# Designing a helical minibinder against an Amphi-Trp domain protein

The target is an Amphi-Trp domain-containing protein from Pseudoclavibacter. The site poses a mixed chemical problem. A strand offers small, mostly polar residues and open backbone, with positive charge at R9 and on the neighboring helix at R32. Acidic residues lie close by, at E14, E35, D56 and D63, and greasy patches at M8, L59 and L61. A binder must match these charges while still packing closely. The verdicts here, like the structures, come from computation and not from binding measurements.

Target sequence: MSEVKTYMRTASAEADAGEEALTEVTDKLVQRLVEAGAADGVTIPQSEVEVEVLVDDTLNLWDATATWSGTGATSSEPEETPMTGE

Starting design, an 84-residue minibinder: SRLEREADRLLDDEAAELRAMLRRGATKQQVYDLFDRNHRAFLAIRSRMSPADKLAWFARNGGRTYEKMFGRMLRRIREELAAQ

Predicted starting complex, target first:
Amino acid sequence: MSEVKTYMRTASAEADAGEEALTEVTDKLVQRLVEAGAADGVTIPQSEVEVEVLVDDTLNLWDATATWSGTGATSSEPEETPMTGE
Amino acid sequence: SRLEREADRLLDDEAAELRAMLRRGATKQQVYDLFDRNHRAFLAIRSRMSPADKLAWFARNGGRTYEKMFGRMLRRIREELAAQ
Repeated sequence: MSEVKTYMRTASAEADAGEEALTEVTDKLVQRLVEAGAADGVTIPQSEVEVEVLVDDTLNLWDATATWSGTGATSSEPEETPMTGE
Repeated sequence: SRLEREADRLLDDEAAELRAMLRRGATKQQVYDLFDRNHRAFLAIRSRMSPADKLAWFARNGGRTYEKMFGRMLRRIREELAAQ
């Protein structure tokens, strides 16, 4: 039975840098997570990556965490489901 | 404070481990694994600090995010090793 693998990457951004900077940081963070999976032979579907952003109001920082867990799927292509119920 | 010293010790320990890893030719993903493991530990320590302690520690460390502090650590160690 394949072992569940968990991947996590983190980054921070200054909150006063604006929404565009946060988007850039989270996009790079997701890429870094996918690369971590690829190094192990795991294809991480970007649509399954969870990104959480927490605000530290004292330091005016956004702390982002990207995570994914799975069994080592070989492809990120949509799984063929019985769409017709067949 | 105790939490500030704990954070300082975390960074010192990370620098030592990073130096050892780079001497043996660690991969990019191994360096990222070290970064993220210690970043998570650092955030846990920081979450326990009072606002005053957070501000004091942050100012003492140049107003840098953890990510910026790690980047400086990495560059400094690479320069040290290249000079050997």

In the starting model, binder helix 2 lies over target R9 and T10, helix 3 reaches D56 to L59, and helix 4 meets S12. This is the first current lead.

## 1. Positions 32, 35 and 63

This design makes three replacements: Y to L at position 32 and F to H at position 35, both in helix 2, and G to R at position 63, in a loop. Together they are computed to be strongly unfavorable, and the lead stays. In the lead, Y32 packs on target R9 and R32, F35 only grazes T10, and G63 has no steady contact. The new model is too uncertain to show what replaces those contacts, so the cause stays open.

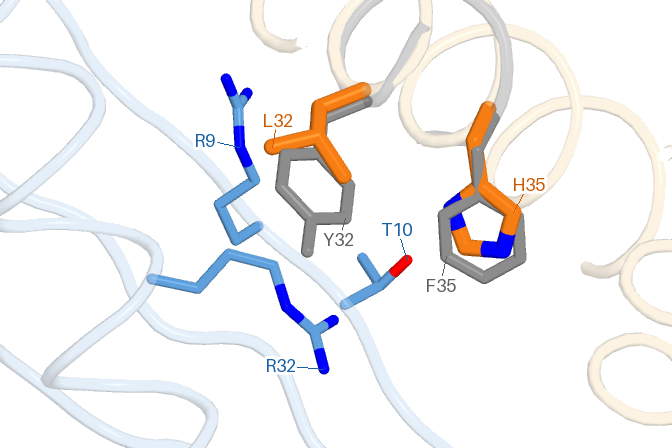
Y to L at position 32 and F to H at position 35, laid onto the earlier pose, with the old side chains gray, the new ones orange, and target R9, T10 and R32 blue. In every panel, a dashed line is a polar contact in that particular model; the description keeps to bonds found in a majority of the models.

## 2. Positions 64 and 67

Here R becomes M at position 64, in a loop, and E becomes D at position 67, in helix 4. The pair is computed to be favorable and is carried forward. M64, like R64, makes no steady contact. D67 gives up the salt bridge to target R32 but keeps its side-chain hydrogen bond to the backbone of S12, and it now packs on A11 and S12. The shorter acid may simply fit closer to these small residues.

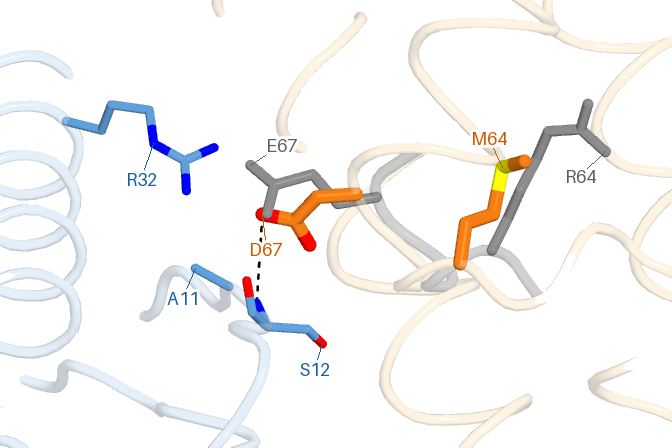
E to D at position 67 and R to M at position 64, with target A11, S12 and R32.

## 3. Positions 32 and 35

Two helix 2 replacements return without the loop change: Y to L at position 32 and F to H at position 35. They are again computed to be strongly unfavorable, so the current lead holds. Y32 had packed on target R9 and R32, while F35 sat at the edge of T10 and R32. No trustworthy pose emerges for the new side chains, and the contacts cannot explain the result.

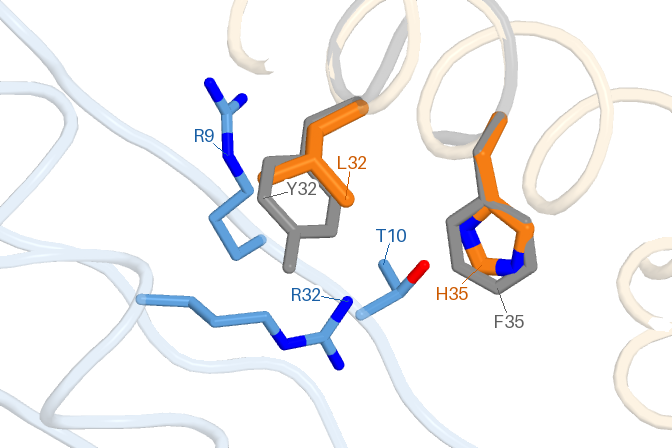
Y to L at position 32 and F to H at position 35, laid onto the earlier pose, near target R9, T10 and R32.

## 4. Position 51

A single replacement, P to N at position 51, changes helix 3. It is computed to be strongly unfavorable and is dropped. P51 makes only slight contact with target T58, so little direct interaction was at stake. Proline is far more rigid than asparagine, so the loss may lie in the binder's own shape, though the uncertain new model cannot confirm it.

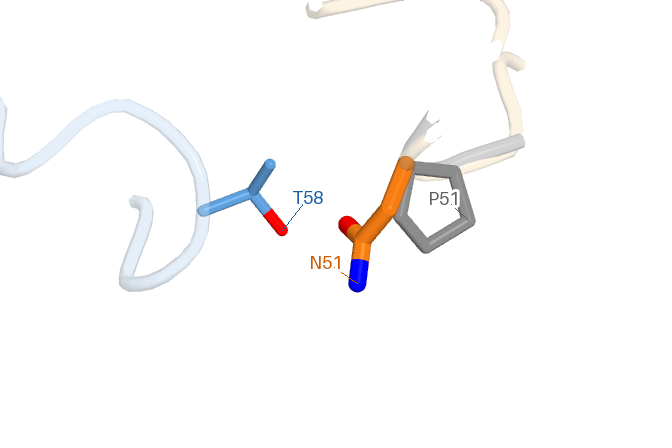
P to N at position 51, laid onto the earlier pose, beside target T58.

## 5. Positions 32, 40 and 63

This design combines Y to L at position 32 and R to V at position 40, both in helix 2, with G to R at position 63 in the loop. The set is computed to be neutral, neither favorable nor unfavorable, and the lead is unchanged. L32 still packs on target R9 but loses R32, perhaps because leucine is smaller than tyrosine. V40 touches M8 and T10 more lightly than R40 did, and R63 just reaches E14.

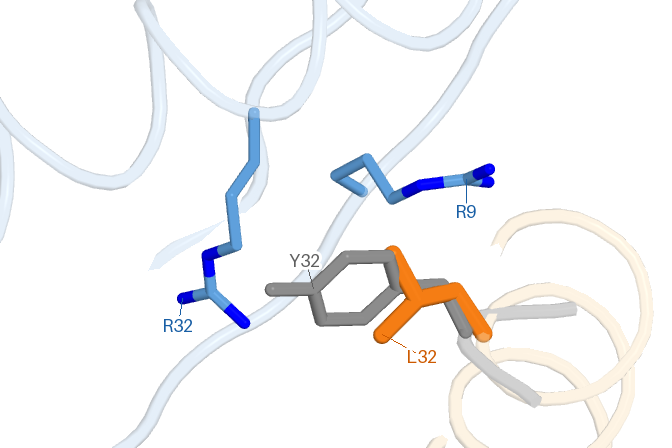
Y to L at position 32, with target R9 and R32.

## 6. Positions 14, 55 and 71

Three replacements come together: E to M at position 14 in helix 1, L to E at position 55 in helix 3, and G to D at position 71 in helix 4. The design is computed to be favorable, and all three are carried forward. Positions 14 and 71 make no steady contact before or after. E55 packs on target T58, as L55 did. A charged side chain is evidently tolerated beside this polar threonine, but the contacts do not show where the gain arises.

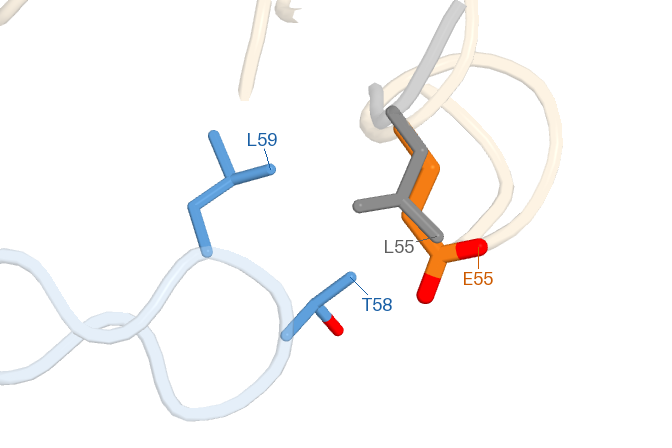
L to E at position 55, with target T58 and L59.

## 7. Positions 40 and 42

In helix 2, R becomes V at position 40 and F becomes M at position 42. This pair is computed to be favorable and joins the current lead. V40 keeps the packing on target M8 that R40 had, while position 42 touches nothing steadily in either model. An uncharged, nonpolar side chain plausibly suits methionine better than arginine does, but F to M could also contribute.

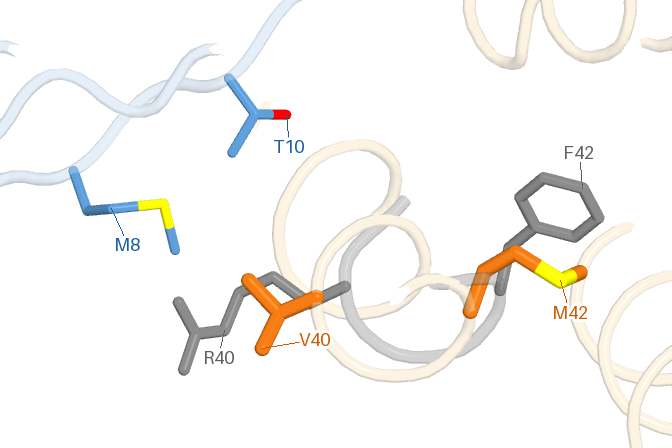
R to V at position 40 and F to M at position 42, with target M8 and T10.

## 8. Positions 32 and 35

Y to L at position 32 and F to H at position 35 are placed on the updated lead. This time the pair is computed to be favorable, and both replacements are kept. L32 packs on target R9 but no longer on R32. H35 forms a hydrogen bond to T10, where F35 made only marginal contact, and T65 gains packing on S12. Histidine's polarity probably helps beside threonine. The same pair failed earlier, so its value seems to depend on the rest of the binder.

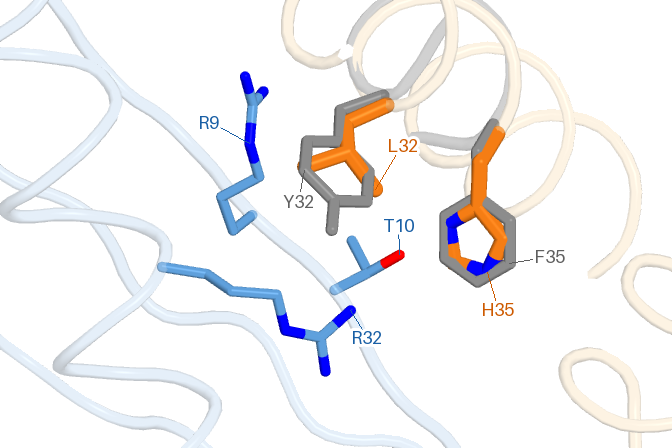
Y to L at position 32 and F to H at position 35, with target R9, T10 and R32.

## 9. Positions 33 and 58

D becomes Q at position 33, in helix 2, and F becomes W at position 58, in helix 3. The combination is computed to be unfavorable, leaving the lead in place. D33 forms a salt bridge with target R9; neutral Q33 cannot, and hardly meets it. W58 keeps F58's packing on L59 but loses L61. The salt bridge from binder K28 to E35 also disappears. Lost charge pairing is a likely factor, though the two replacements are not separated.

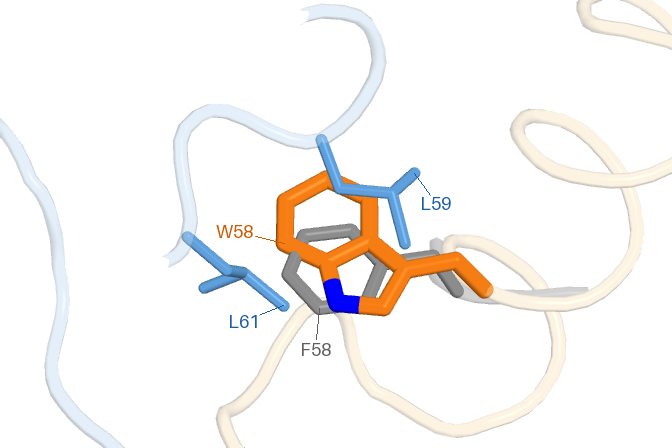
F to W at position 58, with target L59 and L61.

## 10. Positions 32 and 46

Both replacements fall in helix 2: L to Q at position 32 and R to N at position 46. They are computed to be unfavorable, and neither is kept. Q32 still packs on target R9 and adds a hydrogen bond to it. N46, however, has no steady contact, whereas R46 forms salt bridges with D56 and D63. Contacts from H35 to T10 and from K54 to D56 also weaken. Loss of the positive charge at position 46 probably outweighs the new bond.

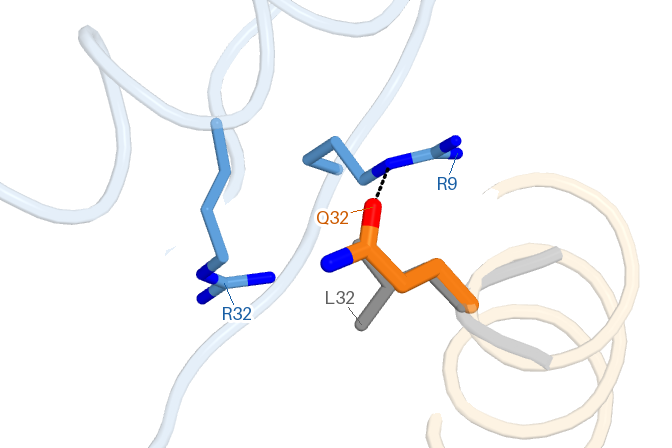
L to Q at position 32, with target R9 and R32.

## 11. Positions 29, 55 and 67

This design changes Q to N at position 29 in helix 2, E to Q at position 55 in helix 3, and D to E at position 67 in helix 4. It is computed to be strongly unfavorable, so the lead stands. N29 keeps a hydrogen bond to target R9 but loses packing on A36 and A39; Q55 still packs on T58. E67 regains the salt bridge to R32 but loses D67's packing on A11 and its side-chain hydrogen bonds to S12. H35 also loses T10. The shorter N29 and longer E67 may both fit less well.

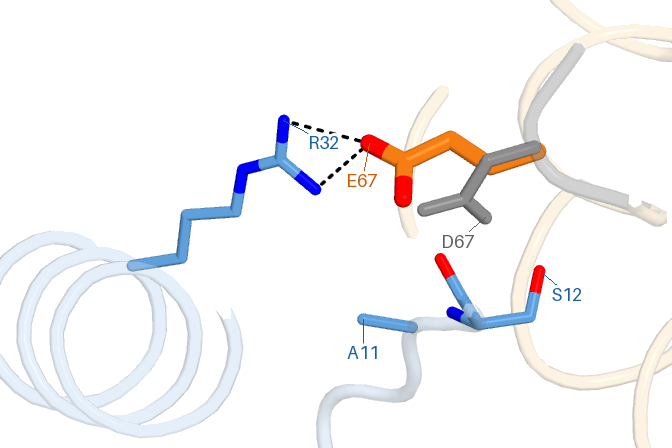
D to E at position 67, with target A11, S12 and R32.

## 12. Position 63

G to R at position 63, in the loop, is now tried alone. It is computed to be favorable, and R63 enters the current lead. Neither residue makes steady contact with the target, and packing from E55 to T58 and from T65 to S12 is even lost. The contacts therefore do not explain the gain, though here it belongs to this one replacement.

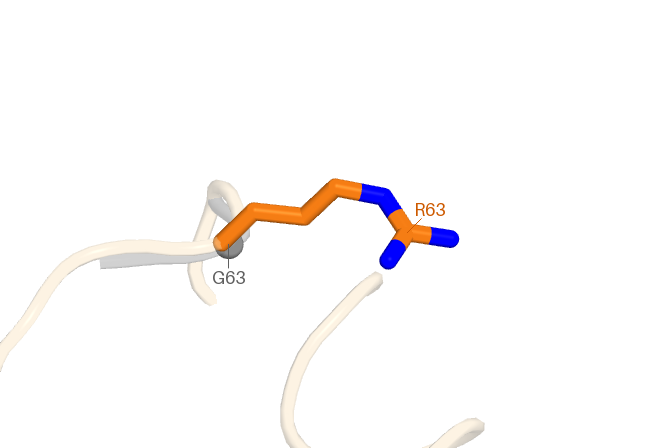
G to R at position 63, with no target residue close enough to be drawn.

## 13. Positions 35 and 43

In helix 2, H becomes N at position 35 and L becomes F at position 43. The pair is computed to be strongly unfavorable and is set aside. N35 loses the hydrogen bond that H35 makes to target T10, perhaps because asparagine is shorter. F43 keeps packing on D63 and adds L54, so extra contact there does not rescue the design.

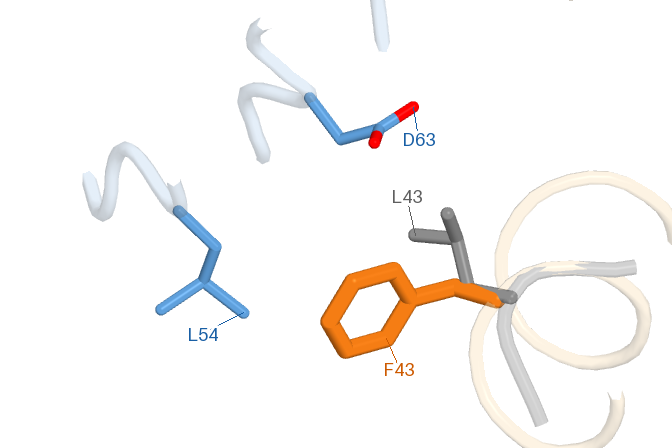
L to F at position 43, with target L54 and D63.

## 14. Positions 23, 32 and 35

Three replacements are made: R to E at position 23 in helix 1, with L to Y at position 32 and H to F at position 35 in helix 2. The result is computed to be strongly unfavorable, and the lead remains. Y32 regains packing on target R32 while keeping R9, but F35 only skims T10 and cannot replace the side-chain hydrogen bond. Position 23 has no steady contact. The lost polar contact may matter, but no single change can be blamed.

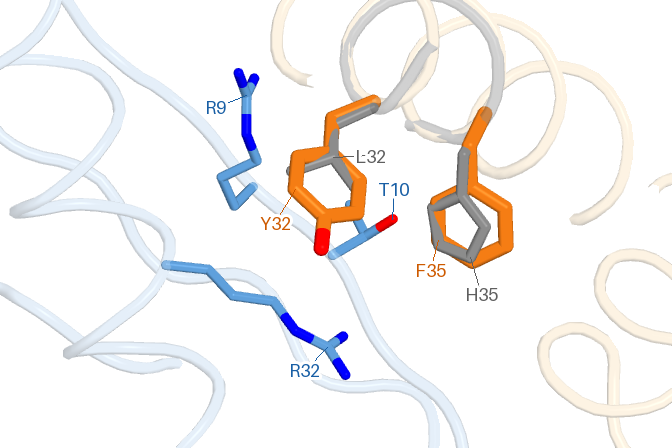
L to Y at position 32 and H to F at position 35, with target R9, T10 and R32.

## 15. Positions 33 and 36

Two helix 2 acids are replaced, D to Q at position 33 and D to F at position 36. This is computed to be strongly unfavorable, and both aspartates stay. Each forms a salt bridge with target R9, and D36 also hydrogen-bonds to T10's side chain and backbone. The new pose is unreliable, but removing both negative charges beside an arginine is a probable cause.

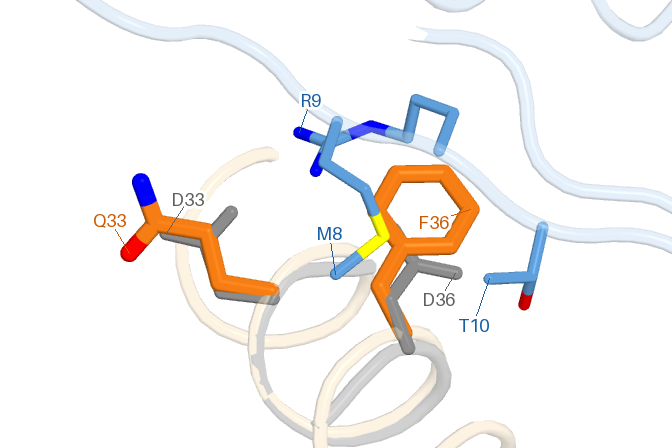
D to F at position 36 and D to Q at position 33, laid onto the earlier pose, near target M8, R9 and T10.

## 16. Positions 28 and 29

At the start of the helix 2 contacts, K becomes M at position 28 and Q becomes N at position 29. The pair is computed to be unfavorable and is not adopted. M28 has no charge to replace K28's salt bridge with target E35. N29 keeps its hydrogen bond to R9 but again loses A36 and A39, and D36 loses its packing on M8. The missing charge likely contributes, alongside the shorter side chain.

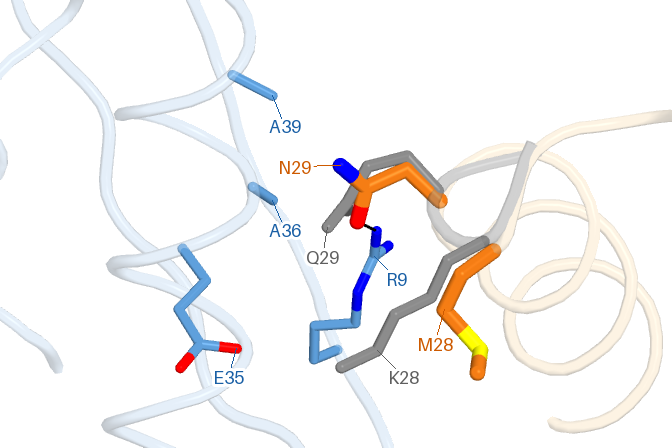
Q to N at position 29 and K to M at position 28, with target R9, E35, A36 and A39.

## 17. Positions 39, 46 and 66

The replacements are H to D at position 39 and R to E at position 46, in helix 2, and Y to H at position 66, in helix 4. Together they are computed to be strongly unfavorable, and the lead is retained. The binder settles in a different pose, and all three positions lose steady contact. H39 had met T10, A11 and D63, R46 had paired with D56 and D63, and Y66's backbone had bonded to S12. New acids facing target acids probably repel.

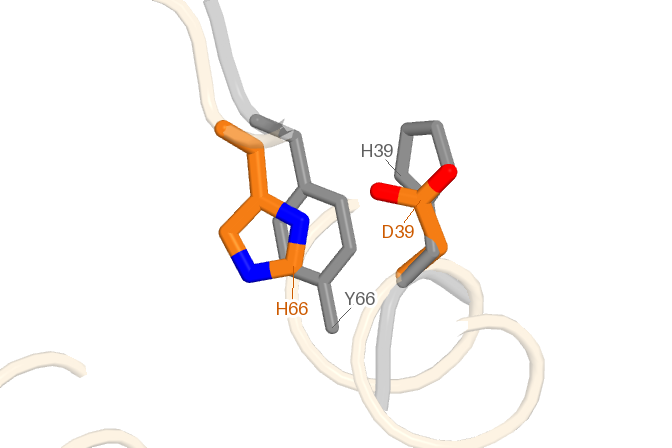
H to D at position 39 and Y to H at position 66, with the old binder laid onto the new pose and no target residue close enough to be drawn.

## The overall best

The best design is the lead from design 12, computed to be strongly favorable relative to the start. It carries M14, L32, H35, V40, M42, E55, R63, M64, D67 and D71.

Final sequence: SRLEREADRLLDDMAAELRAMLRRGATKQQVLDLHDRNHVAMLAIRSRMSPADKEAWFARNGRMTYDKMFDRMLRRIREELAAQ

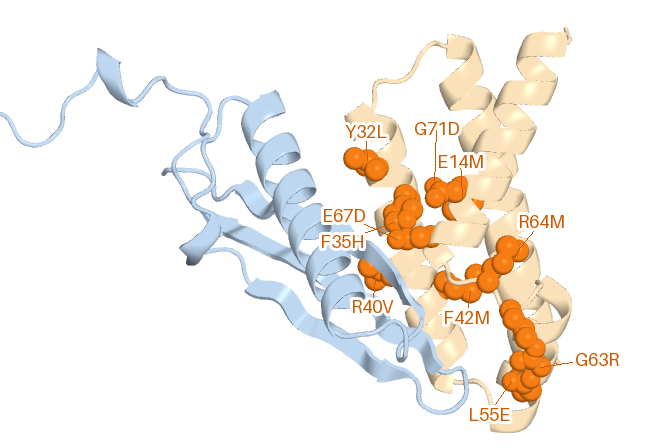
The whole final complex, with the target pale blue, the binder pale orange, and side chains that differ from the start shown as orange spheres.

## What this target wants from a binder

The predictions favor a helix 2 that matches charge along its length. Acids at 33 and 36 face target R9, K28 pairs with E35, and R46 pairs with D56 and D63. Every design that neutralized or reversed one of these fared worse, though always alongside another change. Between them, a nonpolar V40 suits M8, and H35 suits T10 in the later background; asparagine and phenylalanine at 35 both came with losses. Q29 appears to be a better length than asparagine.

Position 32 is less settled: leucine works in the final background, but its benefit was never isolated. In helix 4, a short acid at 67 is favored near A11 and S12, even without a salt bridge to R32. In helix 3, F58 covers L59 and L61, K54 pairs with D56, and P51 is best left alone. R63 helps for reasons the contacts do not reveal. Above all, avoid placing acids opposite D56 and D63, and retest replacements when the background changes, because the pair at 32 and 35 reversed its predicted effect.